Mutating a minibinder against a sugar isomerase domain

Our target was the SIS domain of glutamine--fructose-6-phosphate aminotransferase [isomerizing] from Caldanaerobacter subterraneus subsp. tengcongensis: VIQKFASEHYNVKDVFYIGRGLDYAVAMEGSLKLKEISYIHSEAYPAGELKHGTLALVEEGTLIIALATQDDLFEKMLSNIKEVKARGGYVVAFAKQGNLQLEGVVDKVIYIPDTLKELTPVLTVVPLQLLAYYMAVEKGCDVDKP

We began with this 90-residue minibinder: SKEKEKEKKKEKFLEELKKAEFKNYKEAEKVIEKLFKKYFPDEKALRKILLDAFERYMAAMGVSDDSEVTPEAKKKVVDFIKALLEILLQ

Folding the sequences together gives this model.
């Protein structure tokens, strides 16, 4: 799933990551890894801080990685995701297995196995690292860089 | 098929991990690394991601290299590694 997605999107100019709470911390790590090994311009934003000016950066087709794995923040995160979709973003959302509320709302949903709350960030960062790796491979970059 | 073969390797990995003995998390990490090299020898990048994730797991659980792996802790390690392989080998 992640490898195929990378093969379809490795030529994007910008990638924006959004998340709330622990998901924002994971978004920052994923954004940094993508930037470091693929050289794609990427930024991470706290979803609750998406303001009029920040949303202006979302153009039609802009790739948005949205992390929505925190149950207690999900309703607010869903609202932020809808705002980004309304601006024309191409949204790939990460959700916990069994939470189907993003189906039909976003362009793609990727599921994280359900686990302890403390371990969810540890699992969520993994597909973001995998994405960065596969996109760098598609671009012909040196993926062994420390 | 390659997907069927990969699933069999994942199952064998997990079976060996369940049977393995390790007294602390340093030994657990070595076993995990050895088993991943055994079944997925060409996946160096995935192995680095796997081991990094295990170190993050240790930090989240409040344990260090020298912390004892009790039978209860081992079950949690196995469950976490199973979830991690589902992500890595999709």

The site was a largely helical, hydrophobic stretch of the target, running from L119 through V122, L123 and V126 to L130 and Y133, with P113 and V1 in loops alongside. The binder laid its third and fourth helices against it.

Nothing here was measured: the structures were predicted, and each change was judged from its computed interface. A script chose the mutations and applied them to the best design so far, which I'll call the incumbent.

Let's begin with Y57W, in binder helix 3, where the tyrosine lay against target L119. The mutant was a poorer predicted binder. Tryptophan kept that contact but found no new partner, so its extra bulk may have been hard to accommodate.

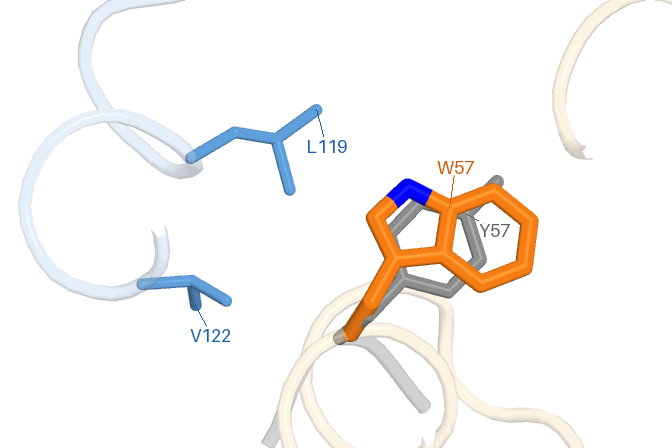
Y57W near target L119 and V122, with the old side chain gray, the new one orange and target residues blue. These views use one predicted model apiece and draw its polar contacts as dashes; only those that persist from model to model count as bonds in the text.

L84E changed a helix 4 leucine that rested on target V126. This was expected to hurt badly. Glutamate touched both L123 and V126, which probably meant stripping water from a charge with only hydrocarbon to replace it.

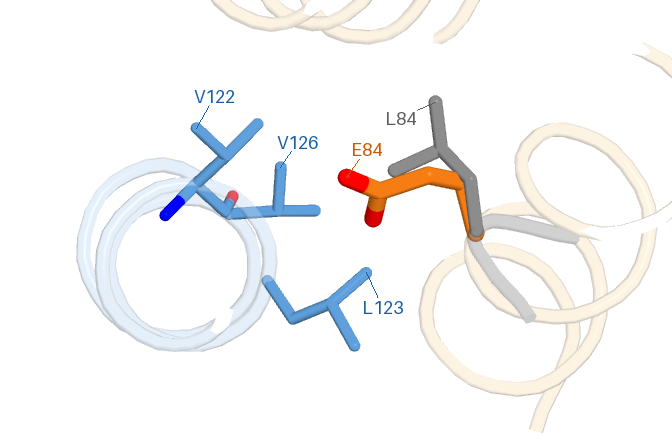
L84E beside target V122, L123 and V126.

One turn along, L88K replaced a leucine in contact with target V126 and L130. It gave a better predicted binder and became the incumbent. Lysine only grazed target L130 and Y134, but binder L46 now met L130, and binder Q90 formed hydrogen bonds to the backbone of target V1 and Y111. I suspect the benefit lay in how the binder's tail settled.

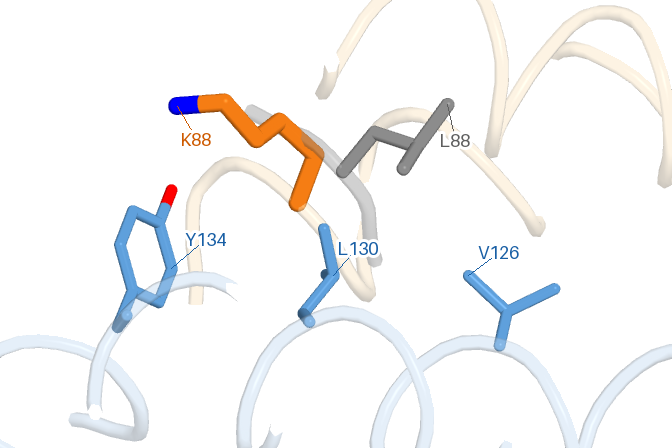
L88K with target V126, L130 and Y134.

Next came L46F+A83D. The leucine, in helix 3, touched target L130, and the alanine, in helix 4, sat against P113 and L123. The pair was expected to help, and both were carried forward. Phenylalanine only brushed L130 and aspartate kept alanine's neighbours, so the contacts don't explain the gain, and we can't credit either mutation alone.

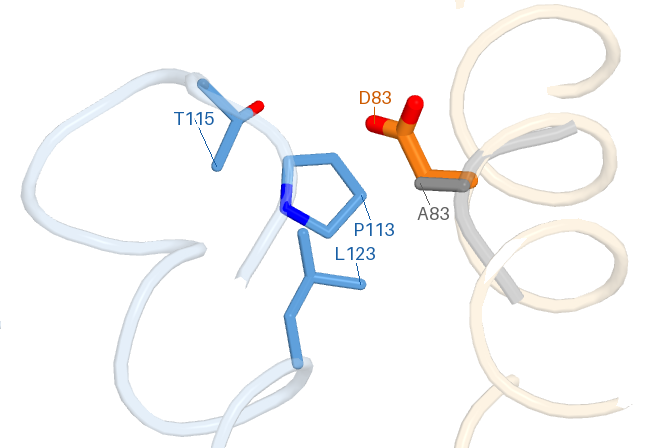
A83D beside target P113, T115 and L123.

F46K then replaced that phenylalanine, with its light touch on target L130. The result was a poorer predicted binder. Lysine lay against L130, but binder Q90 lost its hydrogen bond to target Y111. Perhaps a charge beside that leucine shifted the fit enough to disturb the tail.

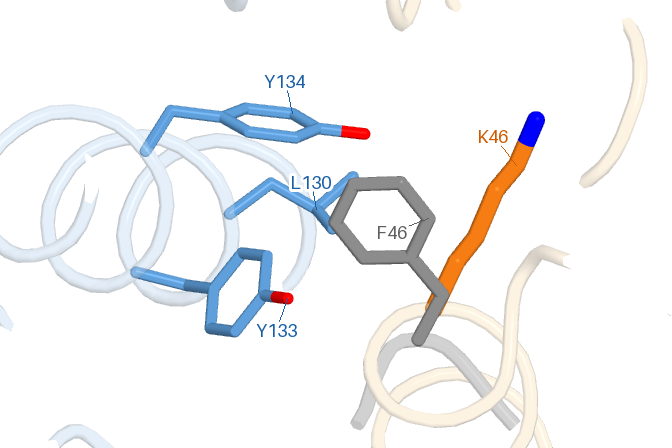
F46K near target L130, Y133 and Y134.

K88L put leucine back where lysine had been skimming target L130 and Y134. The reversal was expected to hurt. Leucine contacted L130, and binder L84 and I87 regained V126, but Q90 lost its hydrogen bonds to target V1 and Y111. The added hydrophobic packing apparently did not make up for a looser tail.

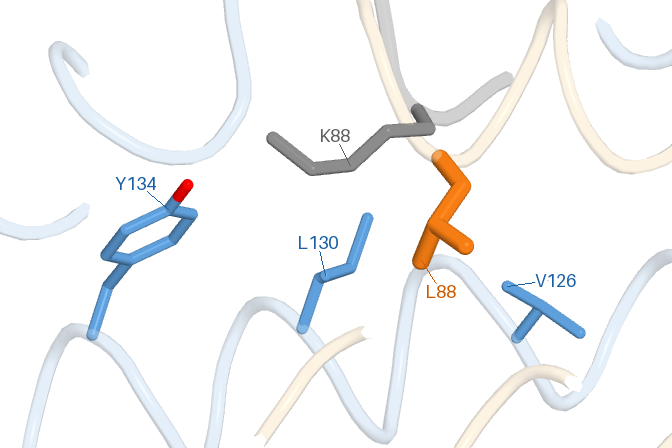
K88L with target V126, L130 and Y134.

F80Y added a hydroxyl to a helix 4 ring seated on target V122 and L123. This mutant came out a poorer predicted binder. Tyrosine kept both partners, and neighbouring binder residues even gained contacts. A plausible cost was holding a polar group in such nonpolar surroundings.

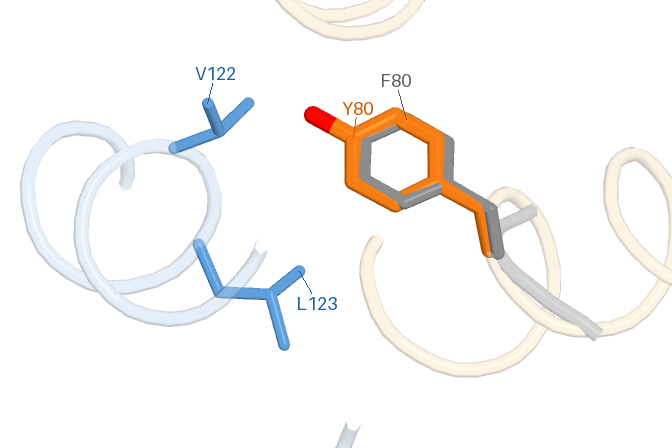
F80Y against target V122 and L123.

Back in helix 3, Y57A removed the ring that leaned on target L119. That was expected to help, and it joined L46F+A83D+L88K in the incumbent. Alanine hardly reached L119 or V122, yet binder I49 gained target V126, A60 gained E118, and M61 gained L116. Taken with the tryptophan result, this suggests that a small residue let the helix sit closer.

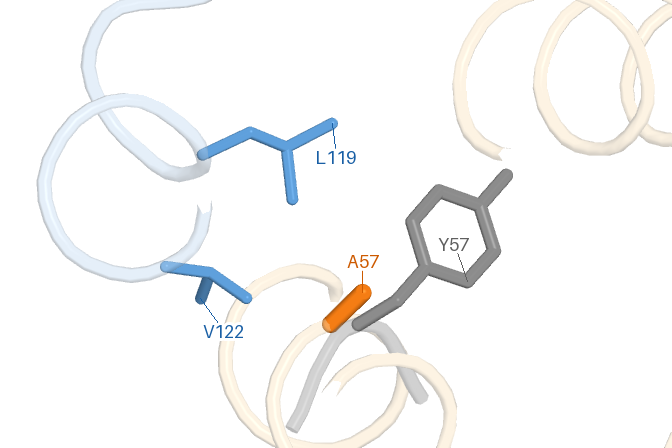
Y57A near target L119 and V122.

Now consider D83N+K88L. In the incumbent, the aspartate touched target P113 and L123, while the lysine lay along L130 and hydrogen-bonded to Y134. The double mutant was a far poorer predicted binder. Asparagine kept the same neighbours, and leucine met V126 and L130, but the Y134 bond went, as did the one from binder Q90 to target Y111. Those losses probably contributed, though this mutant alone couldn't divide the blame.

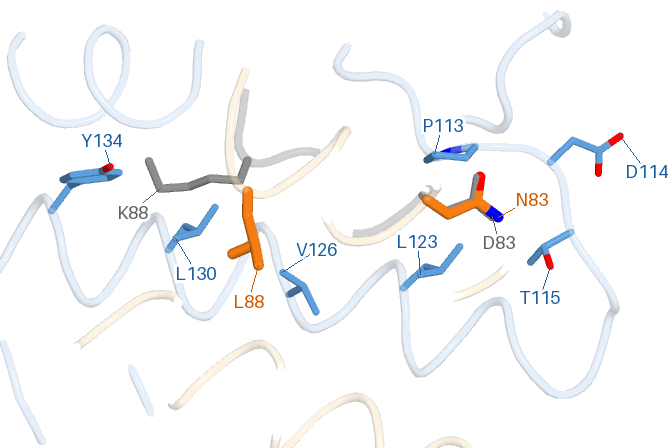
D83N+K88L with target P113, D114, T115, L123, V126, L130 and Y134.

M61R changed a helix 3 methionine that spanned target L116 and L119. It was expected to hurt. Arginine held only L119, and binder K88 came away from target L130. A charged group likely suited this leucine patch poorly.

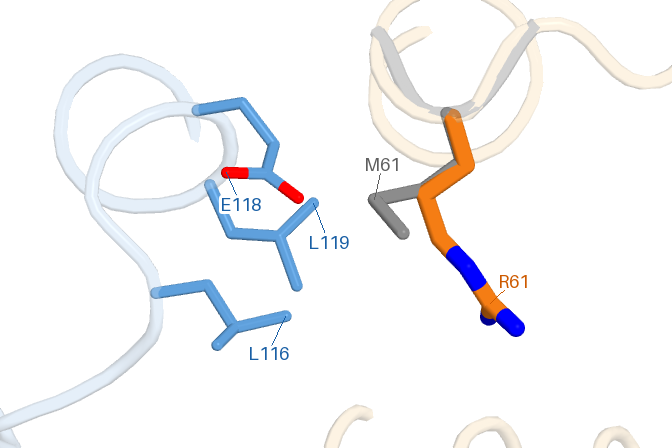
M61R beside target L116, E118 and L119.

K88L was then made by itself, removing the lysine that engaged target L130 and Y134. It yielded a poorer predicted binder. Leucine covered V126 and L130, but the hydrogen bonds to Y134 and from binder Q90 to Y111 were lost again, the likely cost. The drop was smaller than for D83N+K88L, suggesting that aspartate at 83 mattered too, at least alongside leucine at 88.

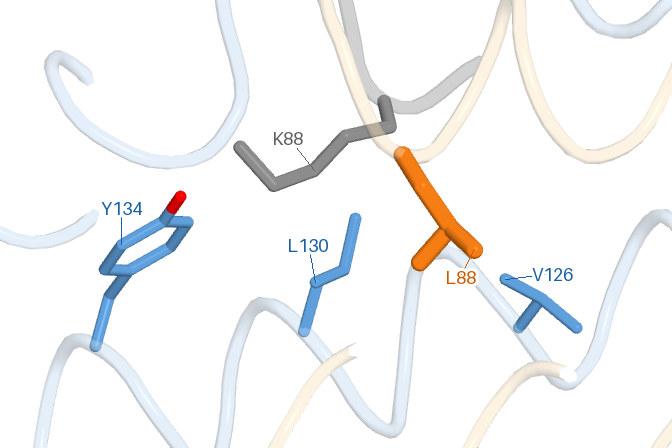
K88L beside target V126, L130 and Y134.

M61L put leucine in place of the methionine lying across target L116 and L119. Predicted binding was about the same, so the incumbent stayed. Like arginine, leucine kept only L119. The L116 contact therefore looked dispensable, which points to arginine's charge or length as its problem.

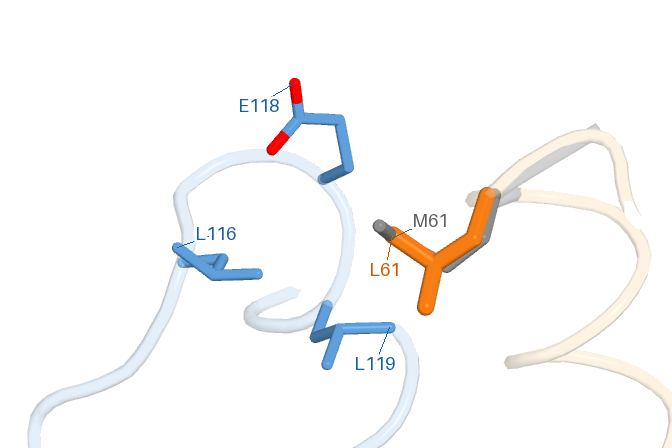
M61L near target L116, E118 and L119.

I49Q+M61R changed that same methionine along with a helix 3 isoleucine set against target V126, Q129 and L130. Together they were expected to hurt greatly. Glutamine lost V126, arginine scarcely reached L119, and binder K88 let go of L130 and Y134. Since M61R alone had cost less, a polar residue at 49 probably added to the damage.

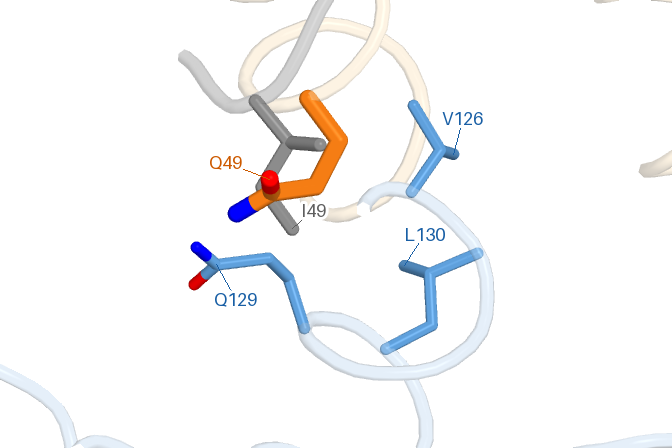
I49Q with target V126, Q129 and L130.

In helix 4, I87K replaced an isoleucine nestled among target P113, L123 and P127. This was a much poorer predicted binder. Lysine kept P113 and made a hydrogen bond to the Y111 backbone, but it left L123 and P127, and binder D83 and L84 also lost L123. The new bond seemingly couldn't repay the disruption of that hydrophobic cluster.

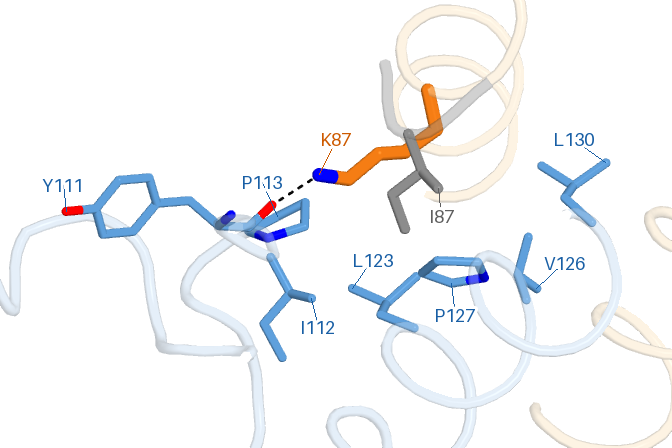
I87K among target Y111, I112, P113, L123, V126, P127 and L130.

Q90V altered the binder's terminal glutamine, which touched target V1 and hydrogen-bonded to the backbone of V1 and Y111. The swap was expected to hurt. Only the backbone-to-backbone bond with V1 survived, presumably because valine is short and has no side-chain amide to offer Y111.

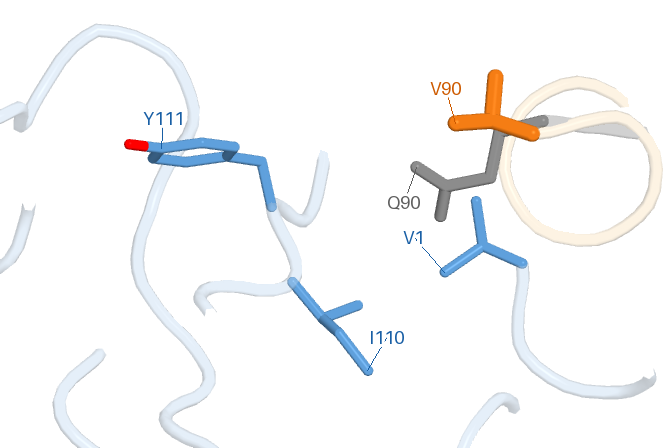
Q90V beside target V1, I110 and Y111.

A53M enlarged a helix 3 alanine that was only just in reach of target V122 and V126. Out came a poorer predicted binder. Methionine contacted V122, V125 and V126, but binder R56 lost V125. The apparent gap may have been too small to fill without crowding a neighbour.

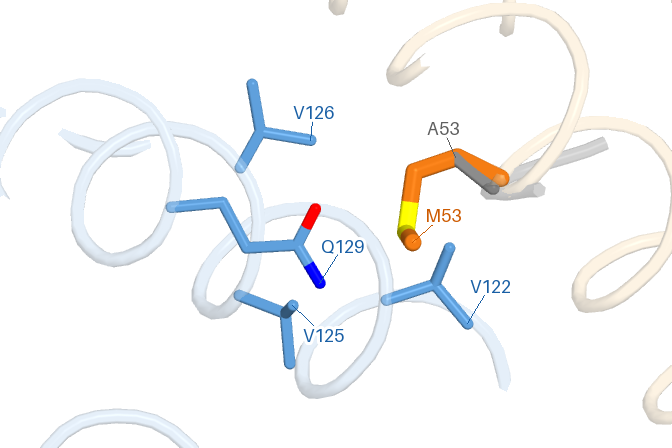
A53M near target V122, V125, V126 and Q129.

F80Y+K88H changed both the ring on target V122 and L123 and the lysine on L130 and Y134. The combination was expected to hurt severely. Tyrosine traded V122 for L119, and histidine found no lasting partner. F80Y had cost less on an earlier incumbent, so losing the lysine probably contributed, although the comparison was imperfect.

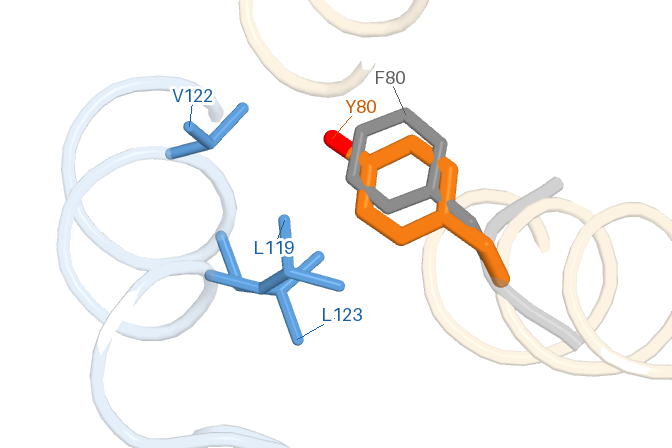
F80Y with target L119, V122 and L123.

I49M+M61L replaced the isoleucine on target V126, Q129 and L130 and the methionine on L116 and L119. Expected binding was essentially unchanged, and the incumbent was kept. Methionine at 49 exchanged V126 for Y133, while leucine held L119. Glutamine had lost V126 too, so staying hydrophobic at 49 seemed to matter more than that particular contact.

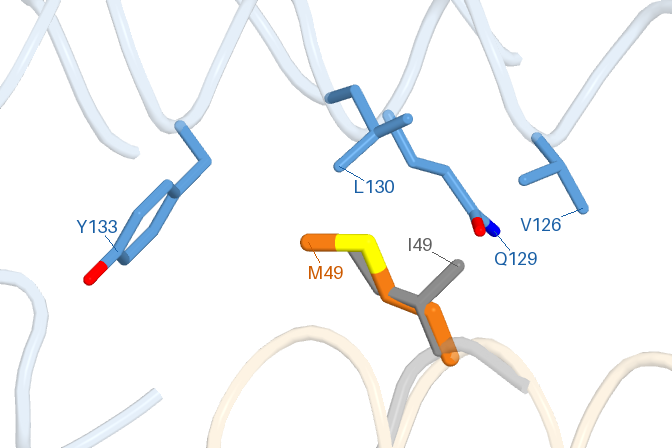
I49M beside target V126, Q129, L130 and Y133.

The best design overall was thus L46F+Y57A+A83D+L88K, a far better predicted binder than the start, with a confidently modelled interface: SKEKEKEKKKEKFLEELKKAEFKNYKEAEKVIEKLFKKYFPDEKAFRKILLDAFERAMAAMGVSDDSEVTPEAKKKVVDFIKDLLEIKLQ

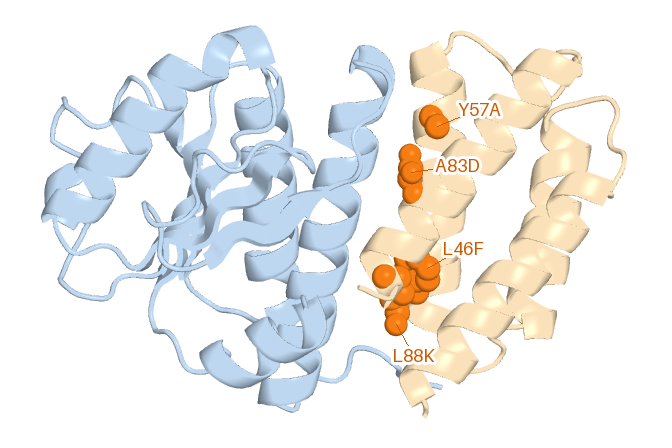
The whole final complex, with the target pale blue, the binder pale orange and side chains that differ from the start as orange spheres.

So what did this target want? The predictions favored a hydrophobic core, with binder F80, L84 and I87 covering target P113, V122, L123, V126 and P127. In helix 3 they favored nonpolar side chains at 49 and 61, accepting isoleucine or methionine at the former and methionine or leucine at the latter, and they preferred phenylalanine to lysine at 46. Small alanines suited 53 and 57, near binder R56, which in the final model formed a salt bridge with target E29.

At the rim, the predictions favored polar residues: lysine at 88 reaching target Y134, glutamine at 90 holding the backbone of V1 and Y111, and, less certainly, aspartate at 83. They disfavored the charges tried at 46, 61, 84 and 87, a hydroxyl at 80, bulk at 53 or 57, leucine at 88 and valine at 90, even when such changes brought new contacts.